Q: The target is a cytosolic protein from Klebsiella: MGPVGITRKWDSFRLSDGRKNIVKIEFNDQGSVSVITVTSTVFEFRRHNRAIDVALFLTPEITSQSSGFFIMKTILSGKTHHALRAYKHLIREAKQ

The starting binder is: NLAYYIYLQFRNRLEFRIKRYIEALREEGEEGEEAAAALALQVPALVNAVMKRVEKVVKKEGPLAYYSFSGADIGKIFKEVLAQ

Computed backbone of the complex, before any changes:
């Protein structure tokens, strides 16, 4: 996906329930390192926290940093191979 | 009593994580499904093995030490247990 000469790529996943967005997961491929941003409202804190927890358990090479209260945001980062695995785990857990 | 509650919460969370690992294996084709089936039979033993490692730290530092383990910390311990 995308040109081989450009190392930055974006992908996103959005879980919705009717018109409401429950969780958004964004993947930013920066080359050797990639960054994932998981965003939700506080009303989805259990889904948000479970997805992060399982993803870190399954891909312990990745680090995370959380912020916000009403809009919860967690940033995960690490080597791109590990981040791609974490991205897949995050999507699967968010759907649960 | 509080210590037992913290222990149970941690143990239940660990079991959930291990089951999610097994489900992730099922997505990796026929070989993954065979590995998942084998590990599914061993979930209590896997939980116990990880808990034994965690409890060594908790016995030294007290029951609040359960809160100091990140998901990544436990993931590393779990992978060490699988390698045995």
């Amino acid at each position: 996906m995308g040109p081989v000469g450009i190392t930055r790529k974006w992908d996103s996943f959005r879980l919705s329930d009717g018109r409401k967005n429950i969780v958004k997961i964004e993947f930013n491929d920066q080359g050797s390192v990639s960054v994932i941003t998981v965003t939700s409202t506080v009303f989805e804190f259990r889904r948000h926290n479970r997805a992060i927890d399982v993803a870190l358990f399954l891909t312990p090479e990745i680090t995370s940093q959380s912020s916000g209260f009403f809009i919860m945001k967690t940033i995960l980062s690490g080597k791109t191979h590990h981040a791609l695995r974490a991205y897949k785990h995050l999507i699967r857990e968010a759907k649960q | 009593n509080l210590a037992y509650y913290i222990y149970l919460q941690f143990r239940n969370r660990l079991e959930f994580r291990i089951k999610r690992y097994i489900e992730a294996l099922r997505e990796e084709g026929e070989e993954g499904e065979e590995a998942a089936a084998a590990l599914a039979l061993q979930v209590p033993a896997l939980v116990n093995a990880v808990m034994k490692r965690v409890e060594k730290v908790v016995k030294k530092e007290g029951p609040l030490a359960y809160y100091s383990f990140s998901g990544a910390d436990i993931g590393k311990i779990f992978k060490e247990v699988l390698a045995q």

A: All structures and effects described here are computed predictions, not measurements.

Q: Is R13M, in the binder's first helix, predicted to favour binding or disfavour it?

A: It favours it. Arg13 forms a salt bridge with the target's Asp53, whereas Met13 only grazes that residue. The bridge appears dispensable, though the contacts don't explain the gain. This variant becomes the parent sequence.

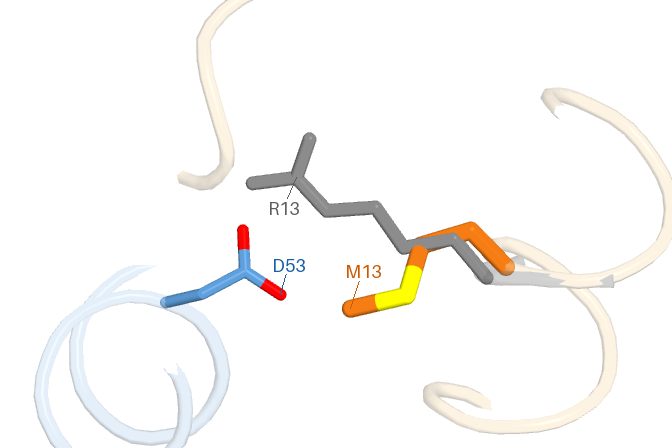
R13M beside the target's Asp53, with the old side chain gray, the new one orange and target residues blue. These views use one predicted model apiece and draw its polar contacts as dashes; the description keeps to bonds found in a majority of the models.

Q: Would G75S, in the fourth helix, likely compromise the binder's hold?

A: Yes, likely by a lot. Gly75 skims the target's Phe57 and Pro60; Ser75 rests against both and hydrogen-bonds to the Phe57 backbone. However, the binder's Ala72 and Lys76 lose Pro60, so making room for serine may unseat its neighbours. The parent sequence stays.

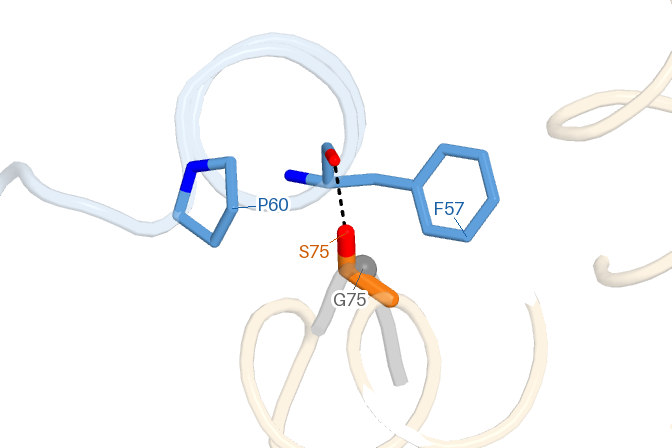
G75S with the target's Phe57 and Pro60.

Q: Does pairing R17L with G75S do anything to predicted binding?

A: Yes, it strengthens it. Arg17, in the first helix, bridges to the target's Asp53 and touches Phe57. Leu17 gives up the bridge but nestles against Asp53, Val54 and Phe57. Ser75 makes its backbone hydrogen bond again, and this time the binder's Ala72 keeps Pro60, although Lys76 loses it and Arg20 loses the target's Gln96. Since serine alone does badly, leucine seems to make the difference, perhaps by fitting this largely hydrophobic patch better. Both mutations enter the parent sequence.

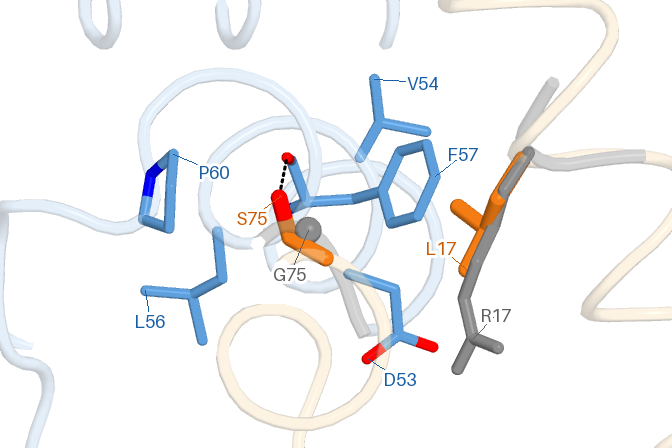
R17L and G75S with the target's Asp53, Val54, Leu56, Phe57 and Pro60.

Q: Do S75A and F78I together favour binding or disfavour it?

A: They are predicted to disfavour it strongly. Ala75 still meets the target's Phe57 and Pro60 but cannot make serine's hydrogen bond. Ile78 still reaches Phe57, without an aromatic ring to lay against it. The binder's Gly71 gains a backbone hydrogen bond to Asp53, while Leu17 loses Asp53 and Ala72 loses Pro60. Either mutation could be responsible, and neither is kept.

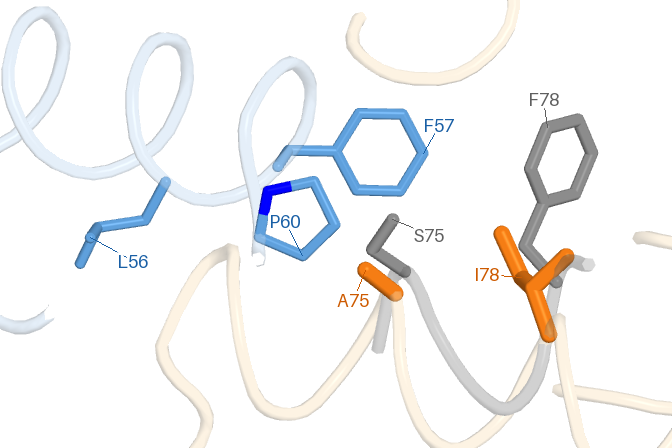
S75A and F78I with the target's Leu56, Phe57 and Pro60.

Q: Would R20S with A24E, both in the first helix, likely loosen the hold?

A: Yes, probably severely. Arg20 lies against the target's Val54 and forms a salt bridge with Glu93, while little Ser20 merely brushes Leu58. Ala24 has no steady partner, whereas Glu24 bridges to the target's Arg85 and hydrogen-bonds to His89. The binder's Leu17 and Ala72 also lose Asp53 and Pro60, respectively. The new polar contacts apparently cannot compensate, and the parent sequence stands.

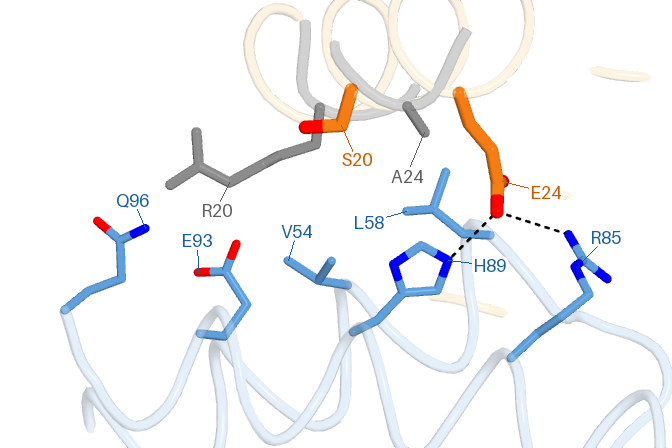
R20S and A24E with the target's Val54, Leu58, Arg85, His89, Glu93 and Gln96.

Q: Does R20D alone do anything to binding?

A: Yes, it greatly weakens predicted binding. Aspartate puts a negative charge near the target's Glu93, formerly arginine's partner. The binder adopts a different pose, with Asp20 bridging to the target's Arg14 and touching Leu58. Both replacements suggest that this position needs length and positive charge, so Arg20 stays.

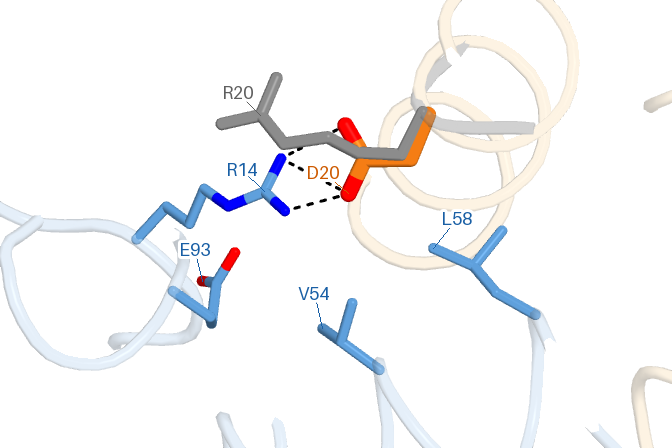
R20D with the target's Arg14, Val54, Leu58 and Glu93, the old binder laid onto the new pose.

Q: Is F16L with P63V expected to favour binding or disfavour it?

A: To favour it. Phe16, in the first helix, touches the target's Arg50 and Val54; the smaller Leu16 keeps only Arg50. The binder's Arg20 loses some packing with Glu93 but retains the salt bridge. Position 63 has no steady target contact as either residue, though replacing proline might steady the third helix. The contacts don't explain the gain or show which mutation supplies it. Both join the parent sequence.

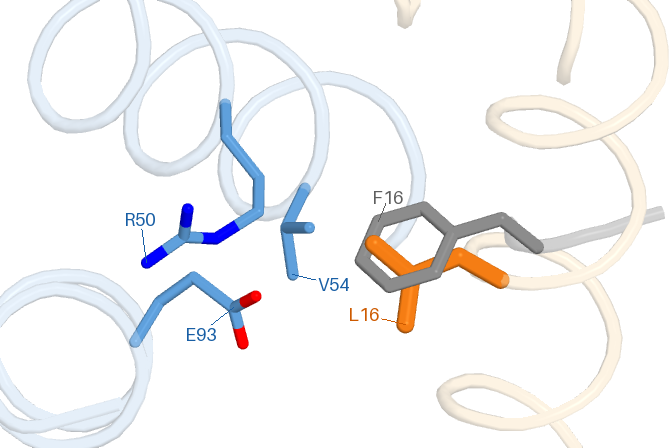
F16L with the target's Arg50, Val54 and Glu93.

Q: Would A72V, in the fourth helix, likely compromise the hold?

A: Unlikely; the hold probably stays about the same. Valine keeps alanine's contact with the target's Pro60 and adds Leu56. There seems to be room for a little more bulk but no reward for it, so Ala72 remains.

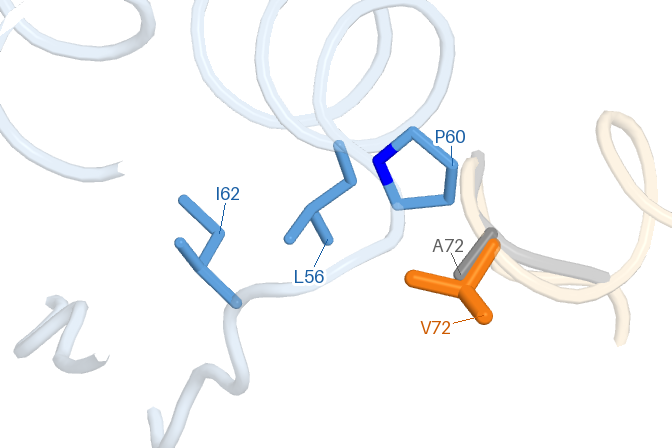
A72V with the target's Leu56, Pro60 and Ile62.

Q: Do G71W and F78W, in that same helix, do anything to binding?

A: Yes, they are predicted to weaken it sharply. Gly71 sits just within reach of the target's Asp53, Leu56 and Phe57, and Phe78 leans on Phe57. The variant has no reliably predicted pose, so its contacts are unknown. Crowding by one or both tryptophans is plausible, and both are dropped.

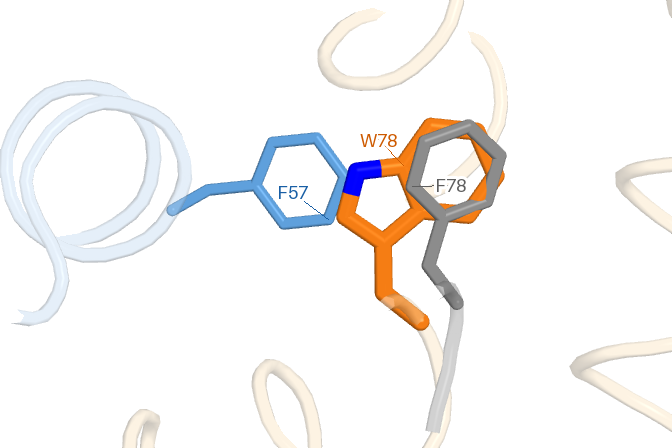
F78W with the target's Phe57, the variant laid onto the earlier design's pose.

Q: Does L16R favour binding or disfavour it?

A: It disfavours it heavily in the prediction. Arg16 touches the target's Arg50 as leucine does, but brings positive charge up against positive charge. Repulsion is the likely cost, and Leu16 stays.

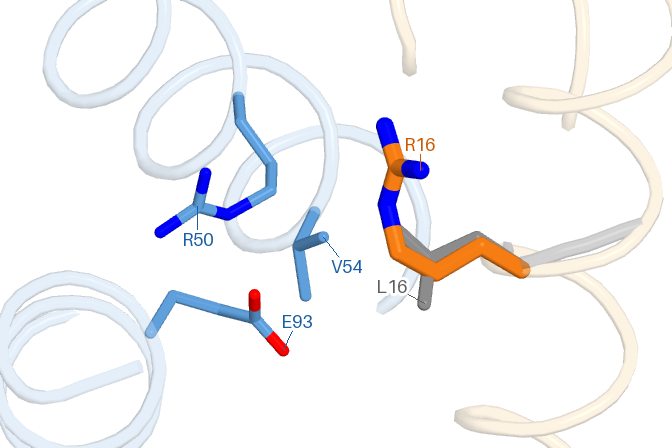
L16R with the target's Arg50, Val54 and Glu93.

Q: Would L17K with I74Y likely compromise the hold?

A: Yes, likely badly. Leu17 covers the target's Asp53, Val54 and Phe57, and Ile74 meets Phe57 from the fourth helix. No trustworthy pose emerges for the variant. Lysine's charge or tyrosine's bulk may disturb the hydrophobic cluster, but their effects can't be separated. Neither is carried forward.

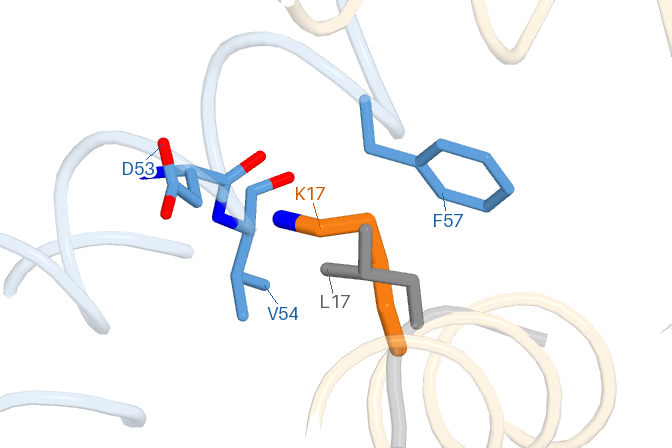
L17K with the target's Asp53, Val54 and Phe57, the variant laid onto the earlier design's pose.

Q: Does E27Q with S75I do anything to binding?

A: Yes, the modelled binding is far weaker. Glu27, in the first helix, forms salt bridges with the target's Lys88 and Arg92; neutral Gln27 has no lasting contact. Ile75 still touches Phe57 and Pro60, but replaces the hydrogen bond with branched bulk. The binder's Leu17 also loses Asp53, and Arg20 comes near the target's like-charged Arg92. Lost attraction or crowding could be at work, and the parent sequence is unchanged.

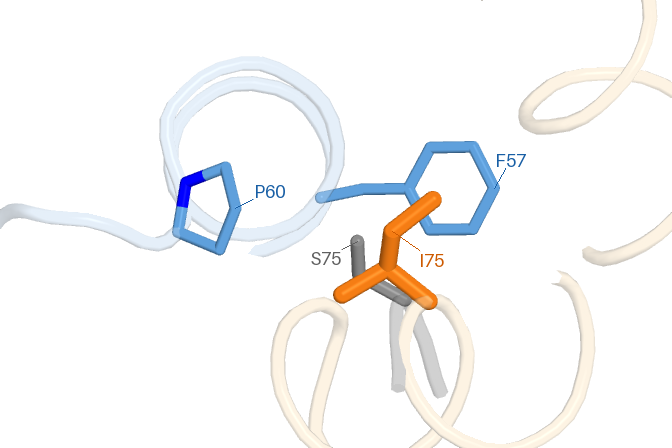
S75I with the target's Phe57 and Pro60.

Q: Do I18M and E27R, both in the first helix, favour binding or disfavour it?

A: Neither, the prediction suggests. Met18 settles against the target's Phe57, which Ile18 hardly reaches. Arg27 loses glutamate's bridges and lies against the like-charged Arg92. The binder's Tyr21 gains Phe57, Arg20 packs closer to Glu93 but nears the target's Arg50, and Leu17 loses Asp53. Gains may offset losses, or the bridges may matter little, which would implicate Ile75 in the previous variant. Neither mutation is kept.

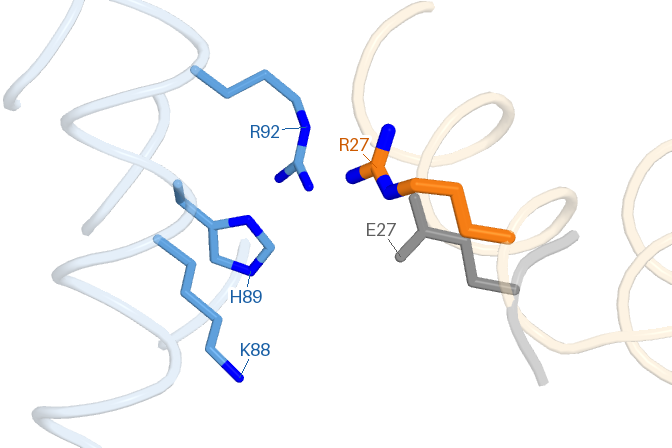
E27R with the target's Lys88, His89 and Arg92.

Q: Would I18E likely compromise the hold?

A: Unlikely; it probably stays much the same. Glutamate, like isoleucine, only skims the target's Phe57, so this position seems peripheral enough to tolerate a charge. Ile18 remains.

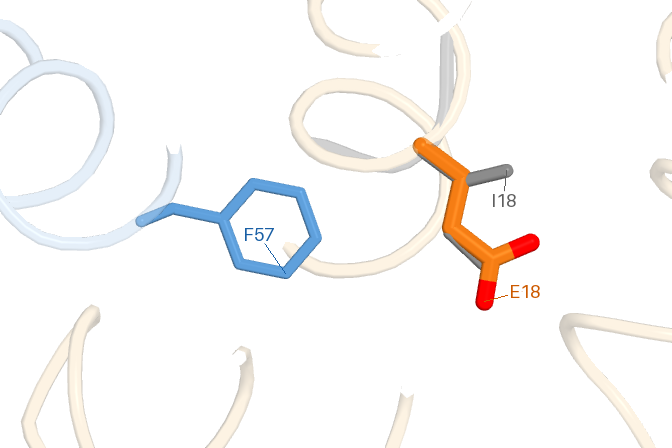
I18E with the target's Phe57.

Q: Do L16W and L17F do anything to binding?

A: Yes, they weaken it in the model. Trp16 leaves leucine's partner, the target's Arg50, to touch and hydrogen-bond with Glu93. Phe17 meets the same Asp53, Val54 and Phe57 as Leu17. One or both rings may fit less comfortably, so the leucines stay.

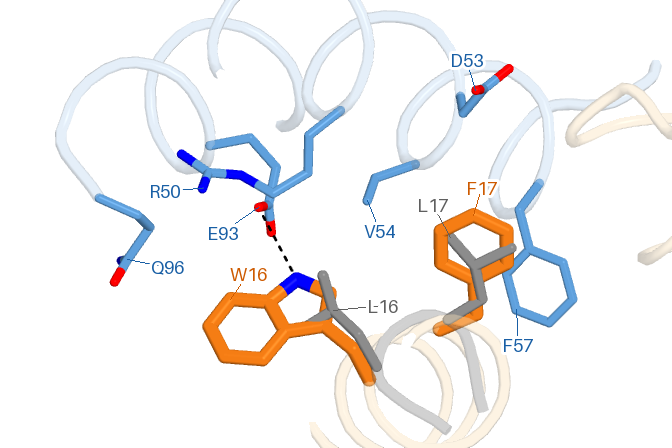
L16W and L17F with the target's Arg50, Asp53, Val54, Phe57, Glu93 and Gln96.

Q: Is V58I with S75A predicted to favour binding or disfavour it?

A: Neither, it seems. The binder's position 58, in the second helix, has no steady target contact either way. Ala75 keeps the target's Phe57 and Pro60 without the hydrogen bond. That bond therefore looks optional, making F78I the likelier cause of the earlier loss with S75A. The parent sequence stays.

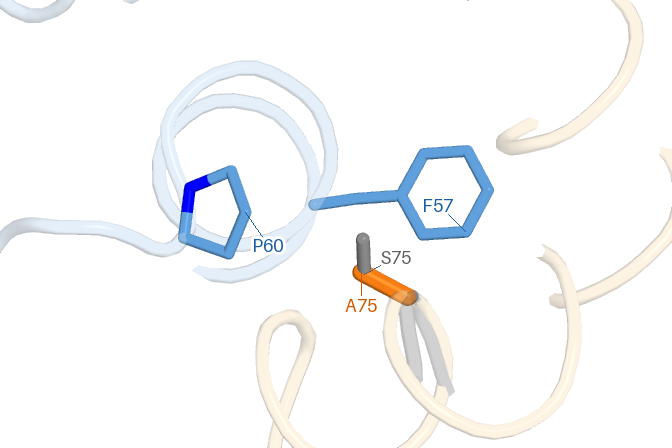
S75A with the target's Phe57 and Pro60.

Q: Which design is best overall?

A: The one carrying R13M, F16L, R17L, P63V and G75S, which has a confidently modelled interface and is predicted to bind far better than the start: NLAYYIYLQFRNMLELLIKRYIEALREEGEEGEEAAAALALQVPALVNAVMKRVEKVVKKEGVLAYYSFSGADISKIFKEVLAQ

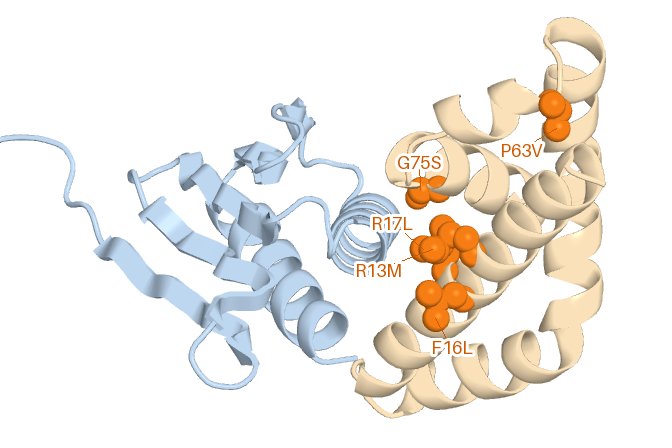
The final complex, with the target pale blue, the binder pale orange and side chains that differ from the start as orange spheres.

Q: What does this target want from a binder?

A: The predictions favour a hydrophobic cluster around the target's Phe57, supplied by the binder's Leu17, Ile74 and Phe78. Alongside Leu17, position 75 suits a small residue, serine or alanine, while alanine or valine at 72 meets the target's Pro60. The binder's Tyr21 covers Leu58, and uncharged Leu16 suits Arg50.

The most convincing salt bridge joins the binder's Arg20 to the target's Glu93. Glu27's bridges to Lys88 and Arg92 look less essential, and those to Asp53 from positions 13 and 17 appear expendable.

The predictions argue against positive charge at 16 and short or acidic residues at 20. More tentatively, since these mutations come in pairs, they discourage replacing Phe78, putting lysine at 17, or adding bulk at 16, 17, 71, 74 or 75.